The target is a TonB family protein from Pseudomonadota.

Target sequence, possibly a single domain: VSAAAYASQVHRILQSRTTALGLNARGNVSVSFAIDAAGRMASSGIIRSSGDDGVDHAIRTMLARSSFPAPPSGRFSGSVTIRIQ

Starting nanobody, numbered sequentially along the chain: QVQLQESGGGLVQAGGSLRLSCAASGSDLGNTAMGWYRQAPGKEREFVAGISYGGSTDYADSVKGRFTISRDNAKNTVYLQMNSLKPEDTAVYYCAVEITFTSSGPIQITLRVIYWGQGTQVTVSS

All structures here are computed, and each outcome describes how binding is predicted to change, with nothing measured.

## Variant 1: positions 106 and 108

The starting nanobody, our first working design, receives p.Pro106Arg and p.Gln108Glu in CDR3. Pro106 and Gln108 form backbone-to-backbone hydrogen bonds with target Gln85 and Arg83, respectively.

Predicted affinity holds steady, so the working design stays. Both backbone bonds survive. Arg106 also packs against target Gln85 and hydrogen-bonds to the backbone of target Leu23, while Glu108 forms a salt bridge with target Arg83. Exposed polar groups must give up water to pair, which may cancel the benefit.

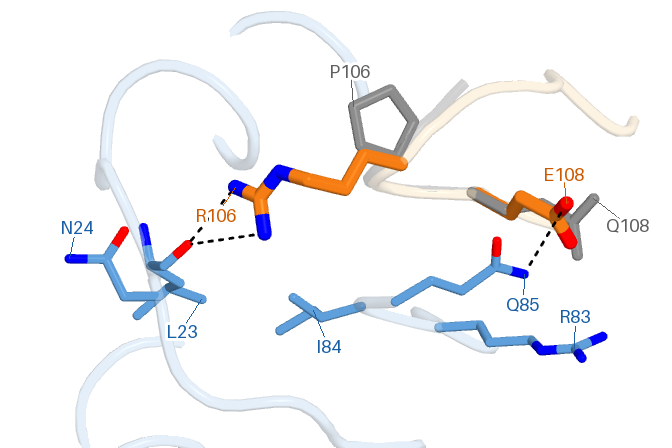
p.Pro106Arg and p.Gln108Glu beside target Leu23, Arg83 and Gln85, with old side chains gray, new ones orange and target residues blue. These views use one predicted model apiece and draw its polar contacts as dashes; a bond that most other predictions lack is treated as absent in the text.

## Variant 2: positions 100 and 102

Also in CDR3 are p.Thr100Arg and p.Thr102Ile. Thr100 has no stable target contact, and Thr102 only grazes target His11.

The pair is predicted to be harmless, but is not adopted. Arg100 finds no partner and Ile102 still just grazes His11, suggesting that neither side chain contributes much. Binder Ile107 loses its backbone hydrogen bond to target Gln15.

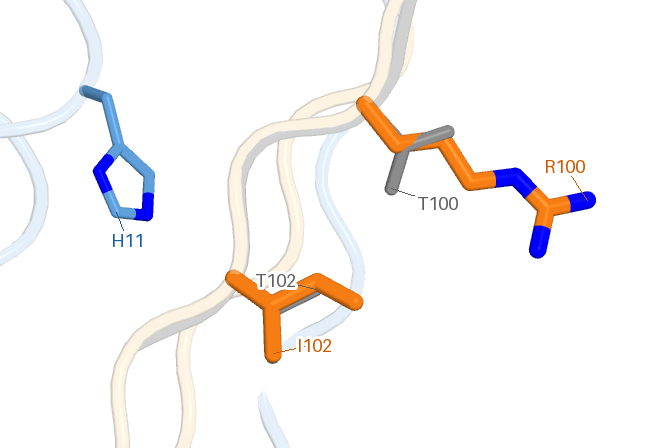
p.Thr102Ile and p.Thr100Arg, shown with target His11.

## Variant 3: positions 101 and 115

Here p.Phe101Tyr and p.Tyr115Ser alter CDR3's aromatic residues. Phe101 lies against Ala7, Ser8 and His11 of the target helix, and its backbone hydrogen-bonds to His11. Tyr115 rests on target Ala3.

The variant underperforms in silico and is dropped. Tyr101 keeps the old contacts and adds a hydrogen bond to the backbone of target Ala4, but little Ser115 loses touch with the target. Either the lost packing or the cost of taking a hydroxyl out of water could be responsible.

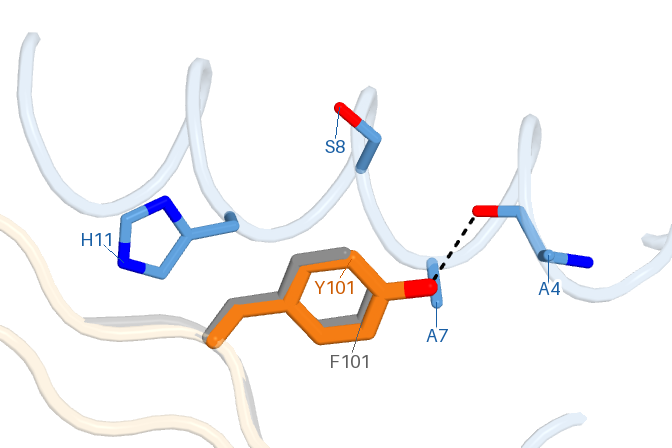
p.Phe101Tyr with target Ala4, Ala7, Ser8 and His11.

## Variant 4: positions 106 and 111

Now p.Pro106Arg is paired with p.Leu111Phe. Pro106 bonds to target Gln85 through its backbone. Leu111, in CDR3, sits between the target's helix and sheet, against Val10, His11 and Phe33.

Predicted affinity falls, and the pair is discarded. Arg106 again engages target Leu23 and Gln85. Phe111 keeps leucine's partners and also reaches target Ala7, Leu14, Phe76 and Val80. More contact need not mean a better fit: the rigid ring may crowd this hydrophobic groove.

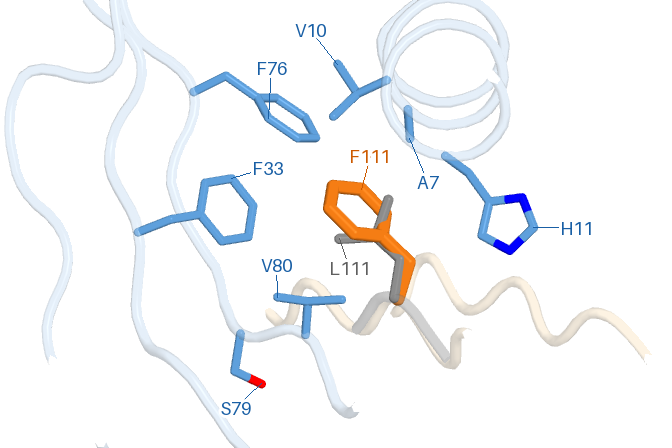
p.Leu111Phe among target Ala7, Val10, His11, Phe33, Phe76 and Val80.

## Variant 5: positions 109 and 115

The next CDR3 mutations are p.Ile109Val and p.Tyr115Met. Ile109 packs against target His11, Gln15, Thr18 and Ile82, with a backbone hydrogen bond to His11. Tyr115 touches target Ala3.

In silico the variant ties with the working design, which is retained. Val109 gives up the packing on His11 but keeps the rest, and Met115 still covers Ala3. Both replacements seem to preserve enough nonpolar surface.

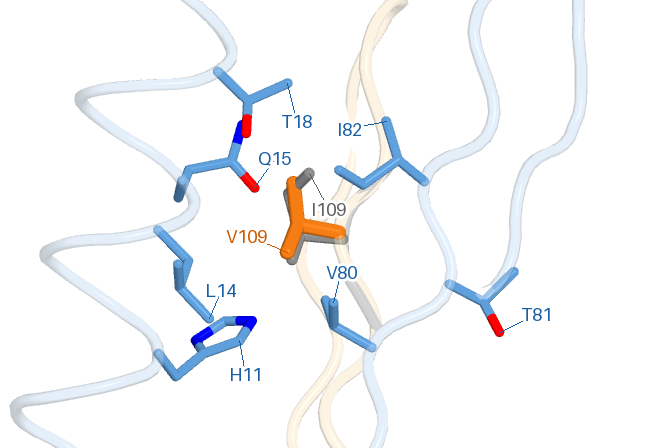
p.Ile109Val with target His11, Gln15, Thr18 and Ile82.

## Variant 6: positions 110 and 111

This variant combines p.Thr110Glu and p.Leu111Phe. Thr110 pairs its backbone with Thr81 in the target's edge strand, and Leu111 occupies the groove by target Val10, His11 and Phe33.

It is predicted to bind far worse and is rejected. The complex cannot be modelled reliably, so no new contacts can be assigned. Phe111, present in both this loss and variant 4, is a suspect. Giving up threonine, whose branched side chain favors strands, may compound the problem.

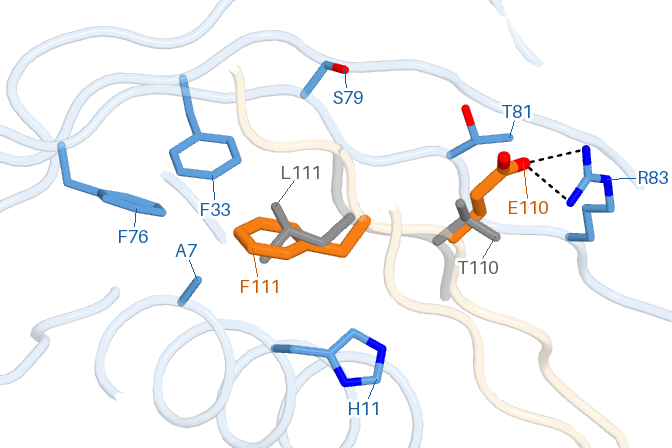
p.Leu111Phe and p.Thr110Glu with target His11, Phe33, Thr81 and Arg83.

## Variant 7: positions 32 and 109

In CDR1, p.Thr32Ser accompanies another use of p.Ile109Val. Thr32 makes no lasting target contact, while Ile109 lies against target His11, Gln15, Thr18 and Ile82.

Predicted affinity rises, and this becomes the working design. Val109 trades packing on target His11 for Leu14 and keeps its backbone bond. Ser32 stays off the target, yet CDR1 now engages the start of the helix: binder Ser27 hydrogen-bonds to the backbone of target Ala3, and binder Asp28 pairs backbones with target Ala4. Since Val109 brought no gain in variant 5, Ser32 may help CDR1 settle, though it is never tested alone.

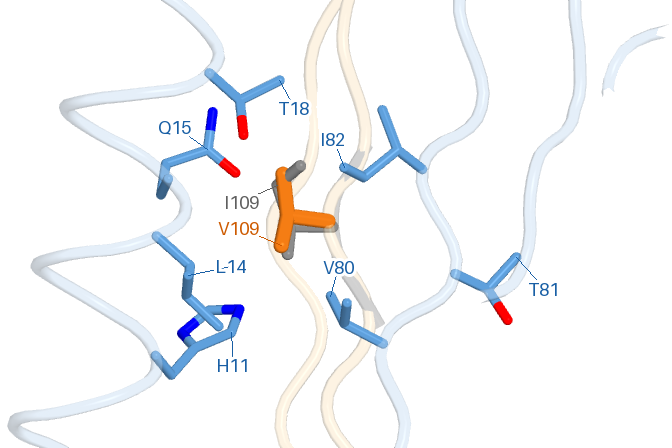
p.Ile109Val with target His11, Leu14, Gln15, Thr18 and Ile82.

## Variant 8: positions 30 and 107

Next come p.Gly30Asp in CDR1 and p.Ile107Gln in CDR3. Gly30 brushes target Ala4, and the Ile107 backbone hydrogen-bonds to target Gln15.

Together they are predicted to be harmful and are not kept. Gln107 retains that bond, packs against target Thr18 and Ile84, and bonds to the backbones of target Thr19 and Leu23. However, Asp30 makes no contact, the new CDR1 bonds vanish, and binder Leu111 loses a contact with target Ala7. These losses may outweigh the local gains.

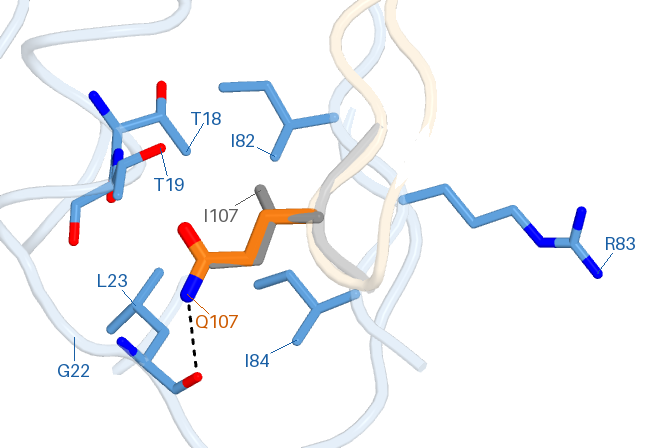
p.Ile107Gln with target Thr18, Thr19, Leu23 and Ile84.

## Variant 9: positions 106 and 108

The mutations are p.Pro106Ser and p.Gln108Ala, at residues whose backbones pair with target Gln85 and Arg83.

Predicted affinity barely moves, leaving the working design in place. Both bonds persist, although binder Ser103 stops packing on target Gln15. Strand pairing uses main-chain atoms, which probably explains why small side chains suffice.

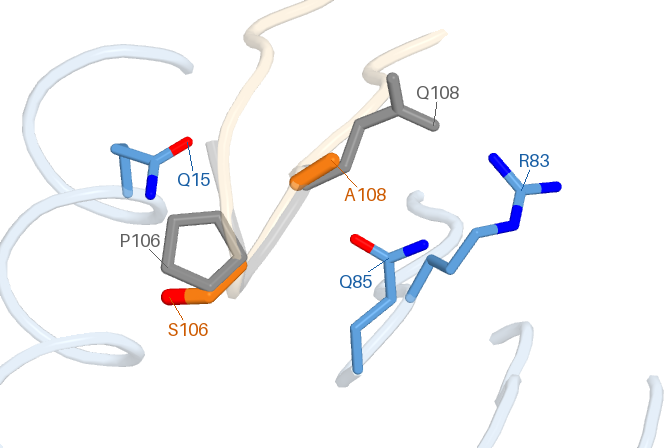
p.Gln108Ala and p.Pro106Ser with target Gln15, Arg83 and Gln85.

## Variant 10: positions 29 and 107

Here p.Leu29Met joins p.Ile107Val. Leu29, in CDR1, lightly touches target Ala3 and Ala4, and Ile107 has its backbone bond to target Gln15.

Predicted affinity decreases, so neither is carried forward. Val107 keeps the bond and packs on target Thr18, but Met29 has no stable contact. The CDR1 bonds are lost, along with binder Ser103's packing on Gln15. Leu29 may help position its loop despite touching so little.

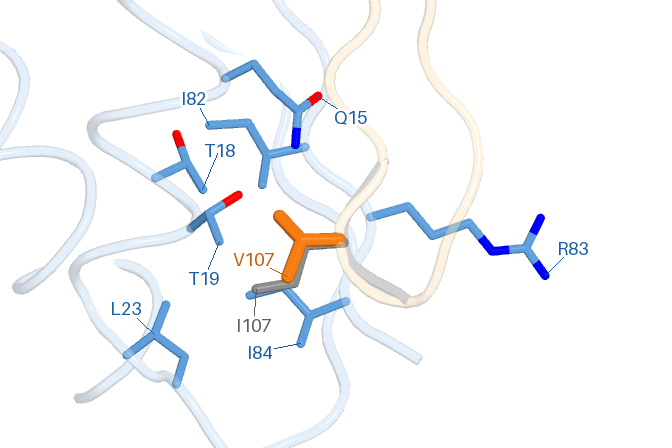
p.Ile107Val with target Gln15, Thr18 and Ile84.

## Variant 11: positions 30 and 115

This time p.Gly30Asp comes with p.Tyr115Trp. In the working design, Gly30 skims target Ala4, and Tyr115 only skims target Ala3 and Phe76.

The variant performs about equally in silico and is set aside. Trp115 packs on Ala3, while Asp30 makes no contact. Binder Asp28 loses its bond, and binder Ser27 switches to the backbone of target Ala4. The larger ring may offset a looser CDR1.

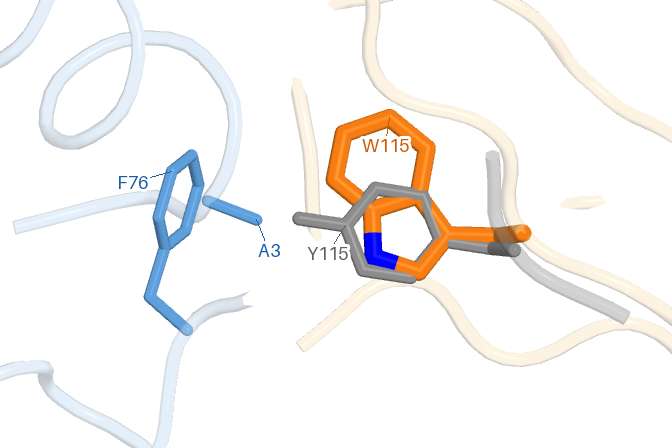
p.Tyr115Trp with target Ala3 and Phe76.

## Variant 12: positions 27 and 28

With p.Ser27His and p.Asp28Thr, the changes fall on the CDR1 residues that bond to the backbones of target Ala3 and Ala4.

This nanobody is predicted to bind worse and is dropped. Neither new residue holds a target contact, and binder Leu111 leaves target Ala7. Histidine may be too bulky to replace serine's hydroxyl, while threonine may change the loop's shape.

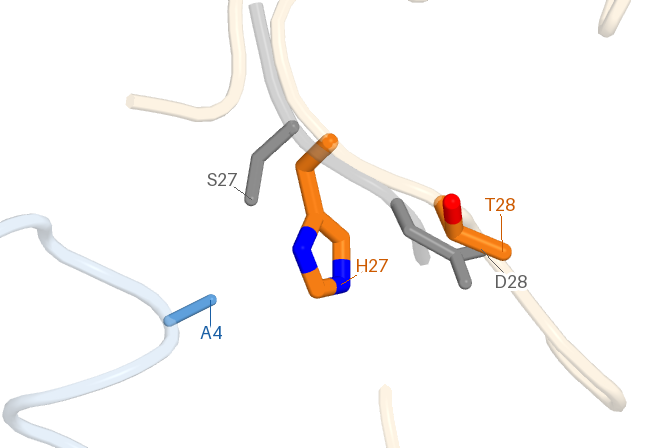
p.Ser27His and p.Asp28Thr near target Ala4, with the old binder laid onto the new pose.

## Variant 13: positions 108 and 113

In CDR3 we have p.Gln108His and p.Val113Ala. Gln108 pairs backbones with target Arg83, and Val113 packs against target Phe76.

Predicted affinity falls, and the working design stands. Both contacts persist, and binder Leu111, Ile114 and Tyr115 gain contacts with target Phe76, Ser77 and Ala3, respectively. Binder Asp28's bond and Ser103's packing disappear. Alanine may cover Phe76 too thinly, but the mixed contact changes do not settle the cause.

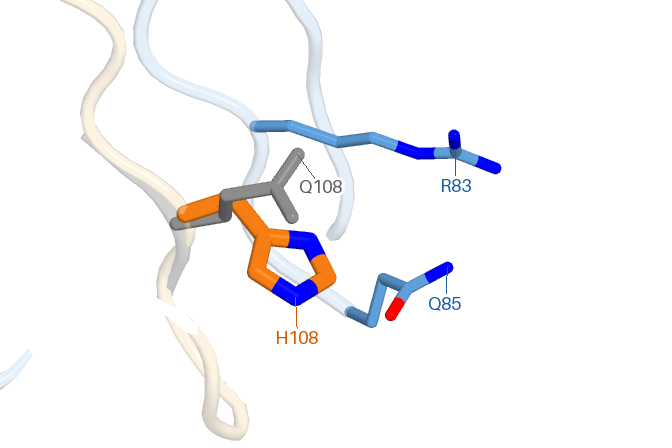
p.Gln108His with target Arg83 and Gln85.

## Variant 14: positions 101 and 106

Now p.Phe101Tyr is combined with p.Pro106Leu. Phe101 lies on target Ala7, Ser8 and His11, and Pro106 pairs with target Gln85.

The combination underperforms in silico and is abandoned. Those contacts remain, the Tyr101 backbone bonds to His11, and binder Ile107 gains packing on target Thr18. The CDR1 bonds and Ser103's packing are lost. Both variants carrying Tyr101 fare worse, hinting that this helix face prefers an unsubstituted ring, although neither isolates it.

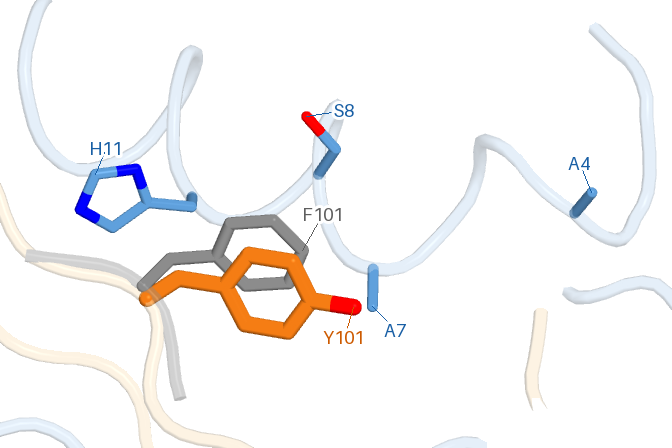
p.Phe101Tyr against target Ala4, Ala7, Ser8 and His11.

## Variant 15: positions 103 and 108

Consider p.Ser103Leu with p.Gln108Asp. Ser103, in CDR3, both hydrogen-bonds to and packs against target Gln15. Gln108 pairs with target Arg83.

The mutations are jointly predicted to be harmful and are discarded. Leu103 still packs, but its side chain cannot hydrogen-bond. Asp108 keeps the backbone pairing without forming a salt bridge. Binder Ile107 reaches target Thr18, while the CDR1 bonds break. The lost hydrogen bonds and aspartate's poor fit to strands are plausible causes.

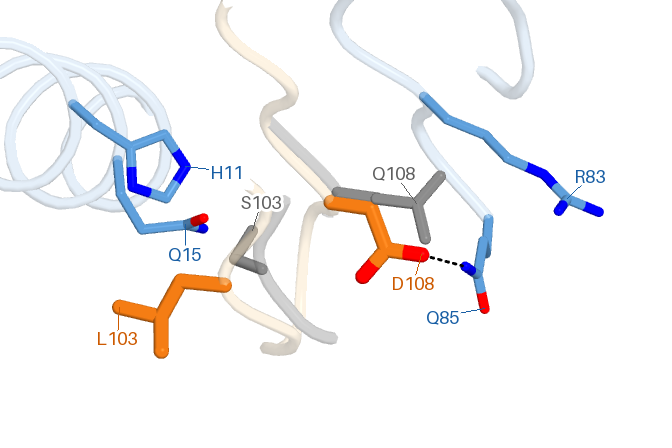
p.Gln108Asp and p.Ser103Leu with target Gln15 and Arg83.

## Variant 16: positions 27 and 29

CDR1 receives p.Ser27Ile and p.Leu29Val. Ser27 bonds to the backbone of target Ala3, and Leu29 grazes target Ala3 and Ala4.

Predicted affinity decreases, and the pair is not adopted. Neither replacement keeps a stable contact. Binder Asp28's bond also goes, as does the packing of binder Ser103 on target Gln15 and binder Leu111 on target Ala7. As in variant 12, removing the serine hydroxyl probably helps release CDR1.

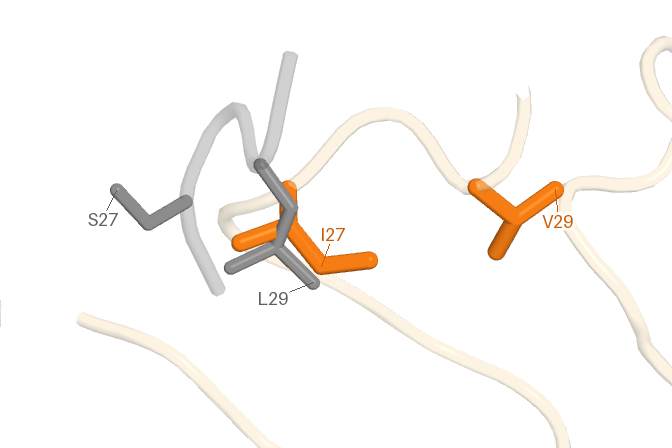
p.Ser27Ile and p.Leu29Val, with the old binder laid onto the new pose and no target residue near enough to draw.

## Variant 17: positions 99 and 106

This variant brings together p.Ile99Leu and p.Pro106Arg in CDR3. Ile99 just brushes target Ala4, and Pro106 has only its backbone bond to target Gln85.

It outperforms the working design in silico and replaces it. Leu99 lightly touches target Ala3, Ala4 and Ala7. Arg106 keeps the backbone bond, packs on Gln85 and bonds to the backbone of target Leu23. Binder Phe101 regains its backbone bond to target His11, and binder Ile107 packs on target Ile84. Arg106 brought no gain in variants 1 and 4, so the benefit may depend on Leu99 or on the mutations already carried.

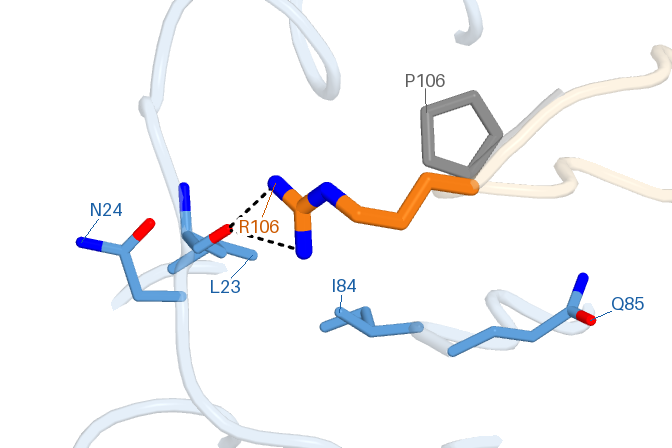
p.Pro106Arg with target Leu23, Asn24, Ile84 and Gln85.

## Variant 18: positions 108 and 114

Here p.Gln108Glu is paired with p.Ile114Pro. Gln108 bonds to the backbone of target Arg83, while Ile114, in CDR3, has no lasting target contact.

The variant is predicted to bind worse and is not kept. Glu108 adds packing and a salt bridge with Arg83, and Pro114 skims target Ser77 and Gly78. Binder Leu99 packs on target Ala4, but binder Asp28 loses its bond there. Glu108 was tolerated in variant 1, so proline's constrained backbone is the likelier cause.

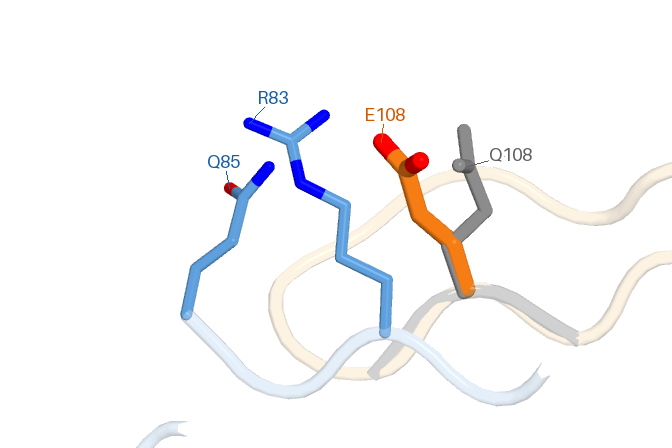
p.Gln108Glu with target Arg83 and Gln85.

## What the target wants

The best design is variant 17, carrying p.Thr32Ser, p.Ile99Leu, p.Pro106Arg and p.Ile109Val. It is predicted to bind far better than the starting nanobody, with a confidently modelled interface.

Final sequence: QVQLQESGGGLVQAGGSLRLSCAASGSDLGNSAMGWYRQAPGKEREFVAGISYGGSTDYADSVKGRFTISRDNAKNTVYLQMNSLKPEDTAVYYCAVELTFTSSGRIQVTLRVIYWGQGTQVTVSS

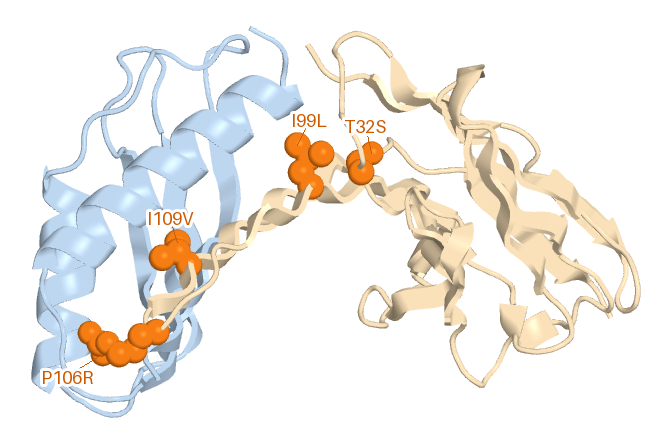
The whole final complex, with the target pale blue, the binder pale orange and side chains that differ from the start as orange spheres.

The predictions favor a CDR3 strand whose backbone at 106, 108, 110 and 112 pairs with target Gln85, Arg83, Thr81 and Ser79. Arginine at binder 106 can also reach target Leu23, whereas a salt bridge from 108 shows no clear benefit.

Between these positions, the predictions favor moderately sized hydrophobic binder residues: Ile107 on target Ile84, Val109 by target Leu14, Thr18 and Ile82, Leu111 by target Val10, His11 and Phe33, and Val113 on target Phe76. Along the target helix, they favor binder Phe101 over Ala7, Ser8 and His11, a small polar residue at 103 beside Gln15, and binder Ser27 and Asp28 at Ala3 and Ala4.

Because mutations come in pairs, individual blame remains uncertain. Still, the predictions argue against phenylalanine at binder 111, especially with glutamate at 110, as well as tyrosine at 101, proline at 114 and replacements at 27 to 29. Extra local contacts often fail to raise predicted affinity when CDR1 loses its hold on the helix.